Side-chain replacements in a nanobody against a barstar family protein

The target was a barstar family protein from Alphaproteobacteria: MATEYILDGTRITSLETFYDEISRVVIPGHQWGRNLDALNDILRGGFGTPDEGFTIRWTHSAASKEKLSYSETARQLEARLERCHPSNRENVLQKLADARAHVGPTVFDWLDEIISDHGPNGIQRVSNVRLLLE

The starting binder was a nanobody (VHH): QVQLQESGGGLVQPGGSLRLSCAASGFTSNIDIMYWVRQAPGEGREWVSVIFVDTGNTYYADSVKGRFTIARDNVKNTLYLLMDSLKSDDTAVYYCAAIVPPTRGTPAETHWGQGTQVTVSS

Computed backbone of the complex, before any changes:
């Protein structure tokens, strides 16, 4: 039986609270980088997750999707201006303008794409991670 | 016809000051973000500073923090870059840019001025 982690989407209202739920549910007791690159490491079997694969069941994902939409996306991109490599700043400004106009991918889309890339149709499918949005 | 026109460049001694202006005209959509970049001879573009039109929030490259100030006059639709304590490293062509929100599924559009030369020389 594959390991299953249940994320309660009603607890996920920002990218930071998504990271909180990963810490609490998926890798309890572990310190991690709390960024999207580090999330990939967790999905590949880092920090004690099963190497043979696992399921993430994201319950109430419609509530999370609403909270992780364009307002949160713009907030994350604006904060990124201060942290990103100088060569990326024009690209970040373009994406920020898109998010402020409610166009393009959202934080929810970023997370869905990252996790799904470790699933059966992803480039990193050897991780064998299944995402269930409920 | 969309147009960004920079002015205010010139020759200045180290430690001097300049004010660059960028007049925006012909925009049918609201401008969302305005910013400055610069390009020194033989180098790539360097982002300098940005202002968000709706909030007035500003951000600066580390190389200019404390010396440069970005500001916008909403009535005149004009962007400014106030440059103090100029150094020879600030010698570059300075370009104004404006980003308008996307329409009908297209990405946000960036519009550029033609540039104004700033030369800091002793």
């Amino acid at each position: 039986m594959a390991t299953e982690y249940i994320l309660d989407g009603t607890r996920i209202t920002s990218l930071e609270t998504f990271y909180d739920e990963i810490s609490r549910v998926v890798i309890p007791g572990h310190q991690w980088g709390r960024n999207l690159d580090a999330l990939n490491d967790i999905l590949r079997g880092g920090f004690g997750t099963p190497d043979e694969g696992f399921t993430i069941r994201w319950t109430h994902s419609a509530a999370s999707k609403e909270k992780l939409s364009y307002s949160e996306t713009a907030r994350q991109l604006e904060a990124r201006l201060e942290r990103c490599h100088p060569s990326n700043r024009e690209n970040v400004l373009q994406k920020l303008a898109d998010a402020r106009a409610h166009v393009g991918p959202t934080v929810f889309d970023w997370l869905d794409e990252i996790i799904s890339d470790h699933g059966p149709n992803g480039i990193q499918r050897v991780s064998n991670v299944r995402l269930l949005l409920e | 016809q969309v147009q960004l026109q920079e002015s205010g460049g010139g020759l200045v001694q180290p430690g001097g000051s300049l004010r660059l202006s960028c007049a925006a005209s012909g925009f049918t959509s609201n401008i969302d973000i305005m910013y400055w970049v610069r390009q020194a001879p033989g180098e790539g573009r360097e982002w300098v500073s940005v202002i968000f039109v709706d909030t007035g929030n500003t951000y600066y490259a580390d190389s200019v923090k404390g010396r440069f100030t970005i500001a916008r006059d909403n009535v005149k639709n004009t962007l400014y870059l106030l440059m103090d304590s100029l150094k020879s490293d600030d010698t570059a062509v300075y370009y104004c840019a404006a980003i308008v929100p996307p329409t009908r599924g297209t990405p946000a559009e960036t519009h550029w001025g033609q540039g104004t030369q700033v030369t800091v020389s002793s």

The site comprised a helical stretch of the target, from E78 to A101, and the loop residues H102 and V103. It mixed nonpolar side chains (L81, L93, L96, A97, A101) with charged ones (E78, E82, R89, E90, D98, R100). Numbering here is sequential along each chain and follows no antibody scheme.

Every structure and binding effect described here was computed, not measured. At each step, a script made replacements in the best design so far, the incumbent, and the variant was compared with it.

Step 1 made T106→V in the binder's CDR3. Modelled in complex with the target, the variant was seemingly no different as a binder. Neither side chain kept steady contact with the target. Binder D32 stopped packing against target R100 and binder A108 lost a backbone hydrogen bond to target D98, at no evident cost. The starting design remained the incumbent.

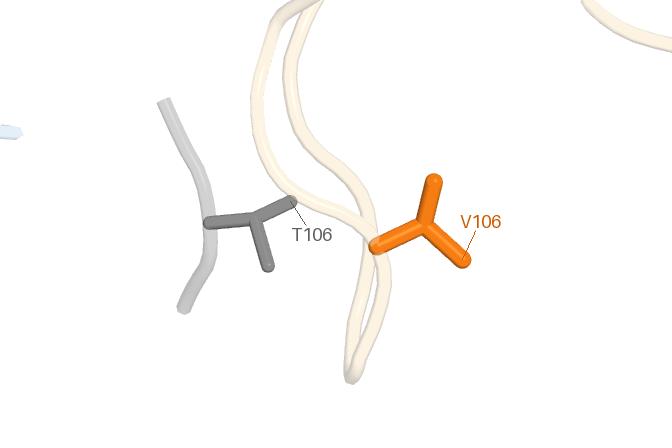
T106→V, with the old binder laid onto the new pose, the old side chain gray and the new orange; target residues, blue in these close-ups, are too distant to be drawn here. Each close-up shows one of several predicted models, with close polar atoms joined by dashes; the text follows the consensus of the predictions, so the two can differ.

Step 2, D32→Q in CDR1, made for a better predicted binder against the target. The aspartate had rested against target R100 and formed a salt bridge with it, whereas the glutamine found no lasting partner. The contacts therefore did not explain the gain. The variant became the incumbent.

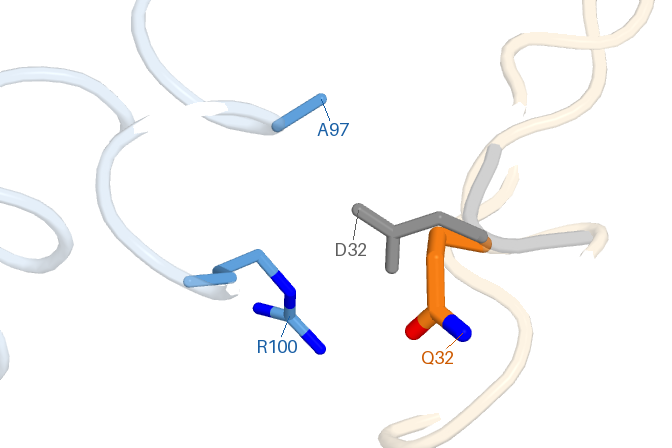
D32→Q, with target A97 and R100.

Step 3 introduced T55→S in CDR2, with no predicted change from the incumbent. Neither residue engaged the target steadily, so the lost methyl group probably had little to do there. T55 was retained.

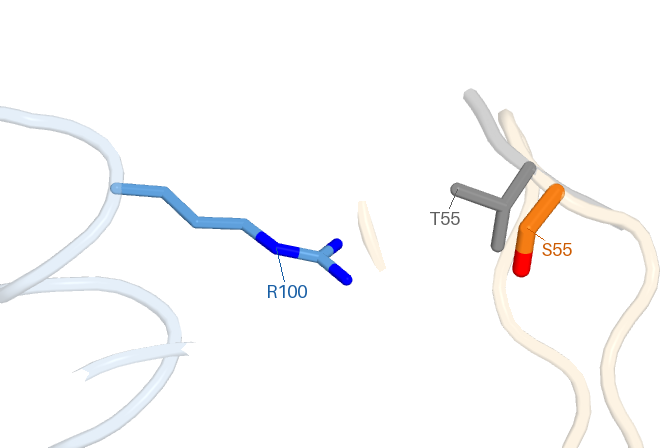
T55→S, with target R100.

Step 4 paired D54→E in CDR2 with P107→A in CDR3, and as computed this was a non-event for binding. The longer glutamate lost the aspartate's salt bridge to target R100. The proline had grazed target D98, and the alanine grazed Q94 as well. Binder A108 gained packing against target A97 while binder P102 left target D98, so the changes may have offset one another. Neither replacement was kept.

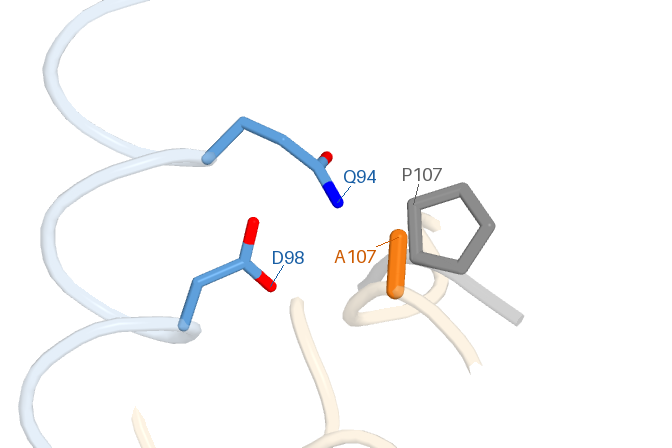
P107→A, with target Q94 and D98.

Step 5 combined the reversion Q32→D with P101→I in CDR3, and the modelled variant was seemingly a stronger binder. D32 recovered its packing and salt bridge with target R100. Where the proline had only brushed target A101, the isoleucine lay against both R100 and A101. Other CDR3 contacts shifted too: binder I99 gained target A97, binder R104 packed against and hydrogen-bonded to target H102, and binder P102 gave up target D98, A101 and V103.

Both replacements were carried forward, leaving an incumbent that differed from the start only by P101→I. Isoleucine plausibly helped by covering more nonpolar surface, or by freeing a backbone that proline had constrained.

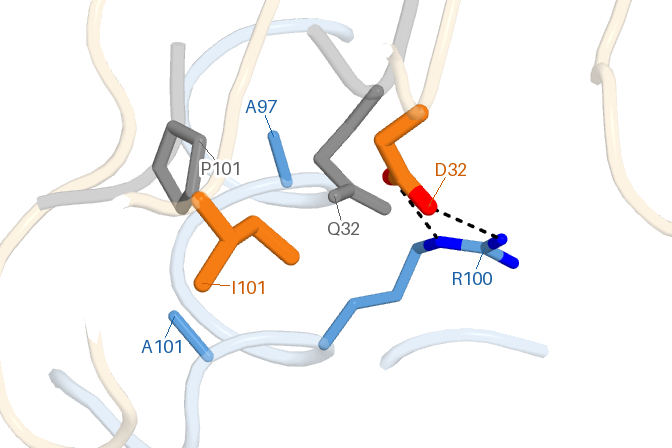
P101→I and Q32→D, with target A97, R100 and A101.

Step 6, F52→I in CDR2 together with T106→V, made for a better binder in the prediction. The phenylalanine had pressed against target E78, L81 and L96, while the smaller isoleucine merely skimmed E78, L96 and R100. Binder position 106 stayed at the fringe of target A101 and V103. However, binder I33 gained packing against target L96 and A97, and binder P107 against target V103. Removing the ring may have let its neighbours settle closer, but neither replacement was tried alone in this background. Both were carried forward.

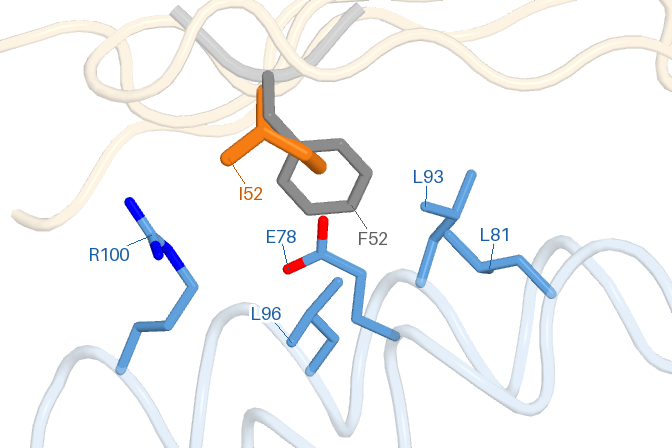
F52→I, with target E78, L81, L93, L96 and R100.

Step 7 introduced I52→N and, in CDR3, I99→W, giving a large predicted regression from the incumbent. The variant could not be placed reliably on the target, so its contacts were unknown. Binder I52 had been marginal, but I99 had fitted against target L93 and A97, where tryptophan may have been too bulky. The polar asparagine could also have contributed. The incumbent stood.

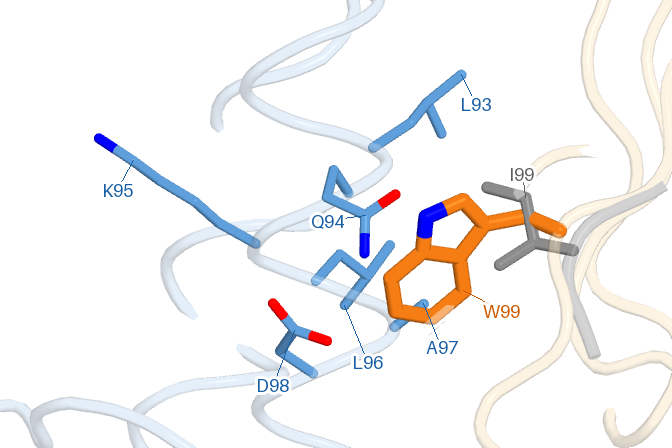
I99→W, laid onto the earlier design's pose, with target L93 through D98.

Step 8 paired Y59→N in CDR2 with V106→I, and as computed this was a heavy loss for binding. No trustworthy complex emerged. Binder V106 had made only glancing contact, whereas Y59 had hydrogen-bonded to target E78 and lain across E78, L81 and E82. Asparagine has neither the reach nor the broad face of tyrosine, making it the likelier cause, though an unproven one. Both replacements were discarded.

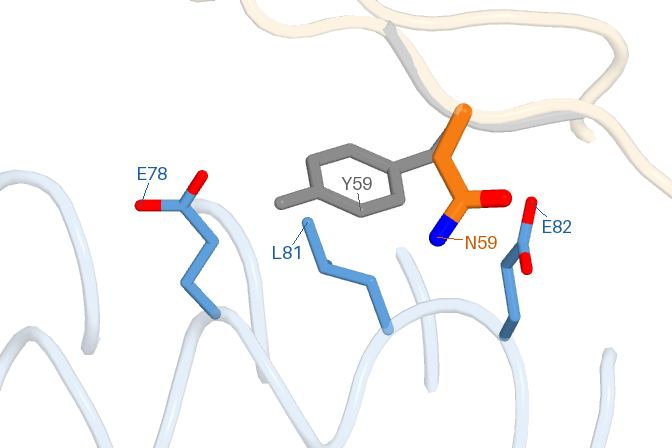
Y59→N, laid onto the earlier design's pose, with target E78, L81 and E82.

Step 9 combined Y35→D in CDR1 with I99→Y, and the modelled variant was seemingly a far weaker binder. Its position on the target was uncertain. Binder Y35 had hydrogen-bonded to target E90 and packed against E90 and L93. An aspartate there might have repelled E90, while a tyrosine in place of binder I99 might have crowded target L93 and A97. The effects could not be separated, and neither replacement was kept.

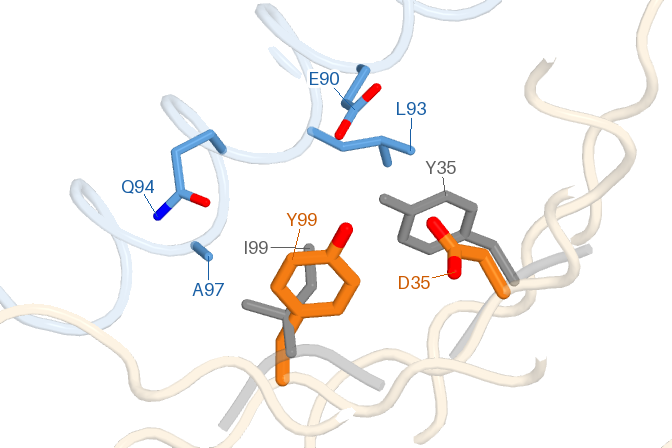
I99→Y and Y35→D, with target E90, L93, Q94 and A97.

Step 10, I33→V in CDR1 with Y59→Q, made for a much worse predicted binder. The nanobody adopted a different pose, in which neither new residue held on to the target. Gone were the isoleucine's packing against target L93, L96 and A97 and the tyrosine's contacts with target E78, L81 and E82. Either loss could have unseated the binder. The incumbent stayed.

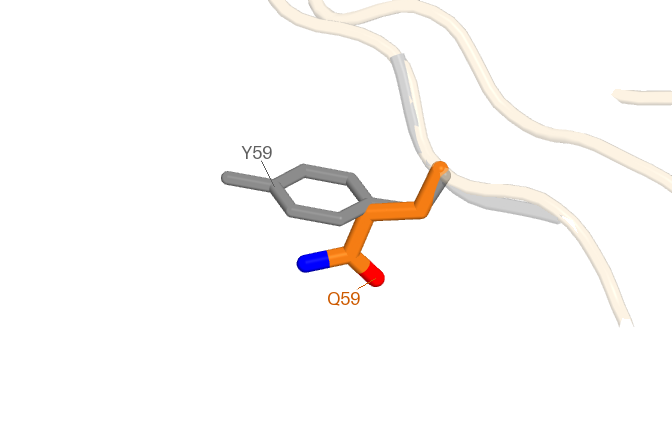
Y59→Q, with the old binder laid onto the new pose and no target residue near enough to be drawn.

Step 11 introduced D32→T, with essentially no predicted change from the incumbent. In place of the aspartate's packing and salt bridge with target R100, threonine hydrogen-bonded to R100 and leaned on target A97. Binder T110 lost its hydrogen bond to target Q94. As in step 2, a charge at binder position 32 appeared dispensable, although D32 remained.

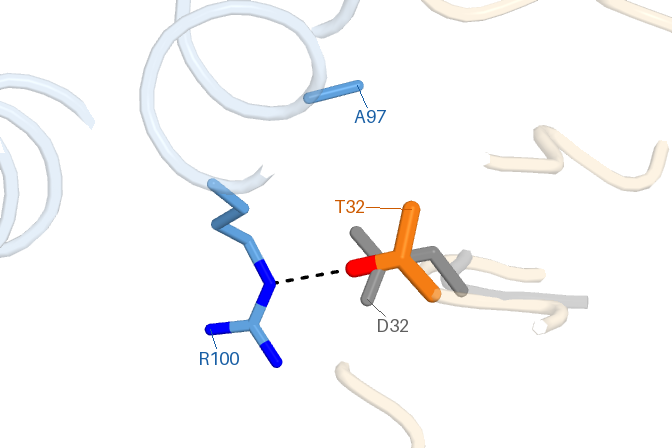
D32→T, with target A97 and R100.

Step 12 made I101→L, which as computed was a loss for binding. Leucine still met target R100, but packed against A97 instead of A101. Because these side chains are isomers of similar hydrophobicity, the difference probably lay in shape, with isoleucine's branch near the backbone better suited to target A101. I101 was retained.

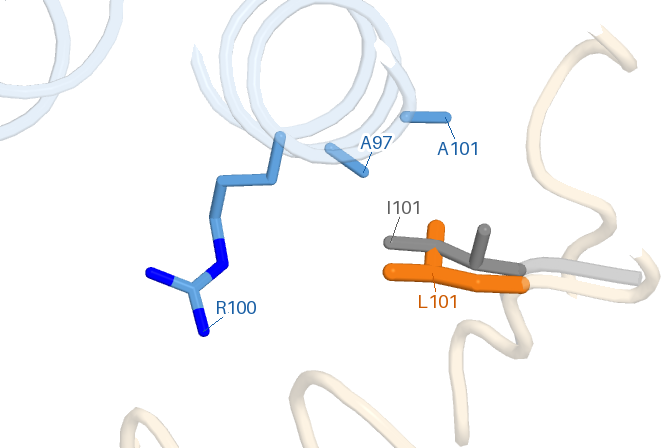
I101→L, with target A97, R100 and A101.

Step 13 made T103→G in CDR3, and the modelled variant was seemingly neither stronger nor weaker as a binder. The threonine had no persistent contact, and glycine only grazed target A101, suggesting that this side chain contributed little. The incumbent was unchanged.

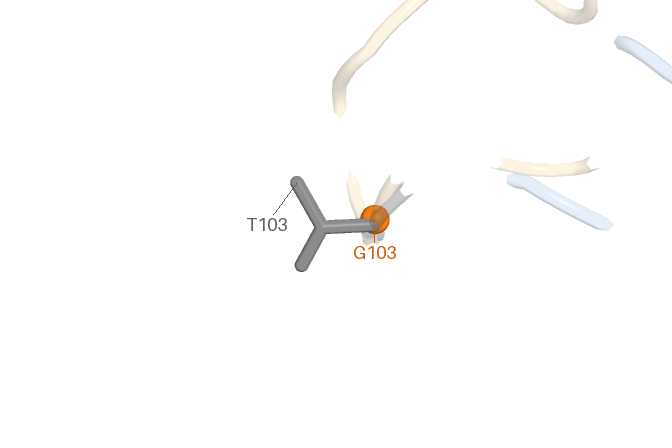
T103→G, with no target residue near enough to be drawn.

Step 14, D32→E with Y35→E, made for a far worse binder in the prediction. E32 kept the salt bridge to target R100 but not the packing. E35 put a negative charge beside target E90, where tyrosine had supplied a hydrogen bond and a ring. Binder R45 also lost its salt bridge to target E90, binder I99 its packing against target A97, and binder T110 its hydrogen bond to target Q94. Repulsion at E90 would fit step 9 too, though neither step isolated it. The pair was dropped.

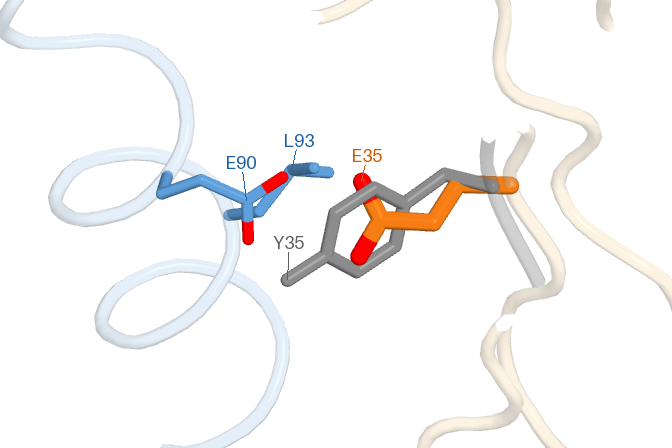
Y35→E, with target E90 and L93.

Step 15 introduced I52→D and, in CDR3, T110→L, giving a steep predicted regression from the incumbent. Unlike the lightly touching isoleucine, D52 formed a salt bridge with target R100, but it also sat near the like charge of target E78. Binder D54 lost its own bridge to R100, and binder D32 and I33 lost packing against target R100 and A97 respectively. Leucine could not reproduce the threonine's hydrogen bond to target Q94. The new bridge apparently did not repay these costs, and neither replacement was kept.

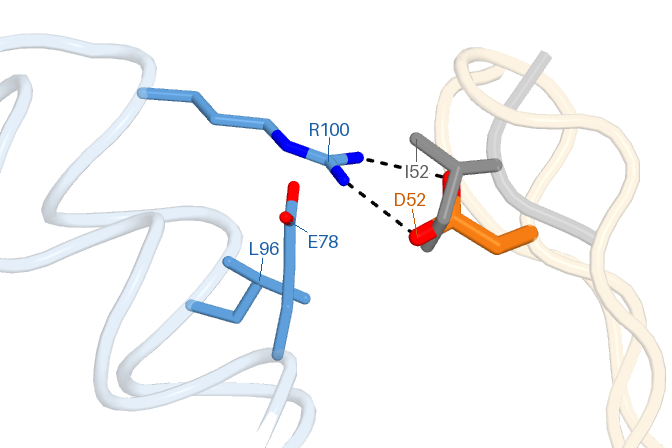
I52→D, with target E78, L96 and R100.

Step 16 paired I33→L with Y59→K, and as computed this was a severe loss for binding. No dependable pose was found. Lysine might have been expected to suit target E78 and E82, but it lacks the tyrosine's ring, and leucine may have fitted target L93, L96 and A97 less well than isoleucine. The cause remained unresolved, and the incumbent stood.

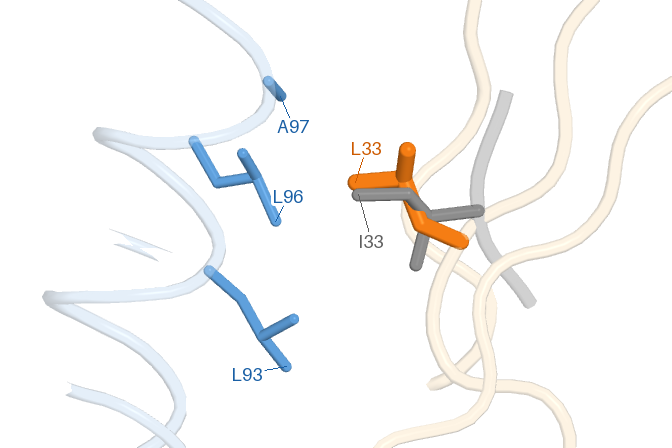
I33→L, with target L93, L96 and A97.

The best design was the incumbent from step 6, which carried F52→I, P101→I and T106→V. It had a confidently modelled interface and was predicted to bind far better than the start.

Its sequence was: QVQLQESGGGLVQPGGSLRLSCAASGFTSNIDIMYWVRQAPGEGREWVSVIIVDTGNTYYADSVKGRFTIARDNVKNTLYLLMDSLKSDDTAVYYCAAIVIPTRGVPAETHWGQGTQVTVSS

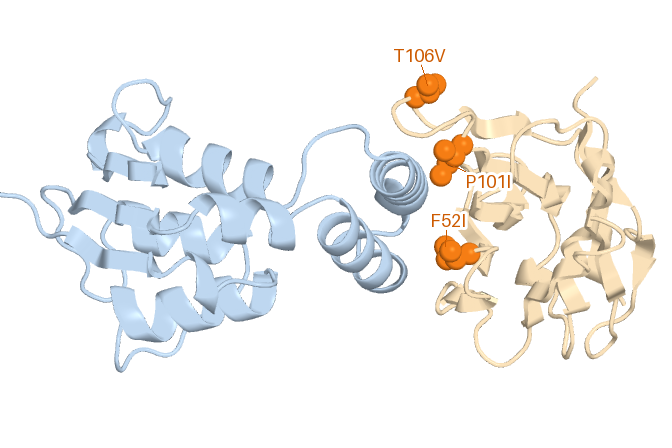
The whole final complex, with the target pale blue, the binder pale orange and the side chains that differ from the start as orange spheres.

Overall, the predictions favored aliphatic side chains against the target's nonpolar helical surface: binder I33 on target L93, L96 and A97, binder I99 on target L93 and A97, and binder I101 on target R100 and A101, where even leucine did worse. They also favored tyrosines at binder positions 35 and 59, which combined packing with hydrogen bonds to target E90 and E78 respectively. Around these, binder R45 and K65 paired with target E90 and E82, and binder D32 and D54 with target R100, although the bridges to R100 seemed individually dispensable. Binder positions 55, 103 and 106 tolerated the single replacements tried.

The predictions disfavored variants that put acids near target E78 or E90, aromatic bulk at binder position 99 or small polar residues at 52, and those that replaced binder I33, Y35 or Y59. Those cautions all came from paired replacements, so they applied less firmly to any one position.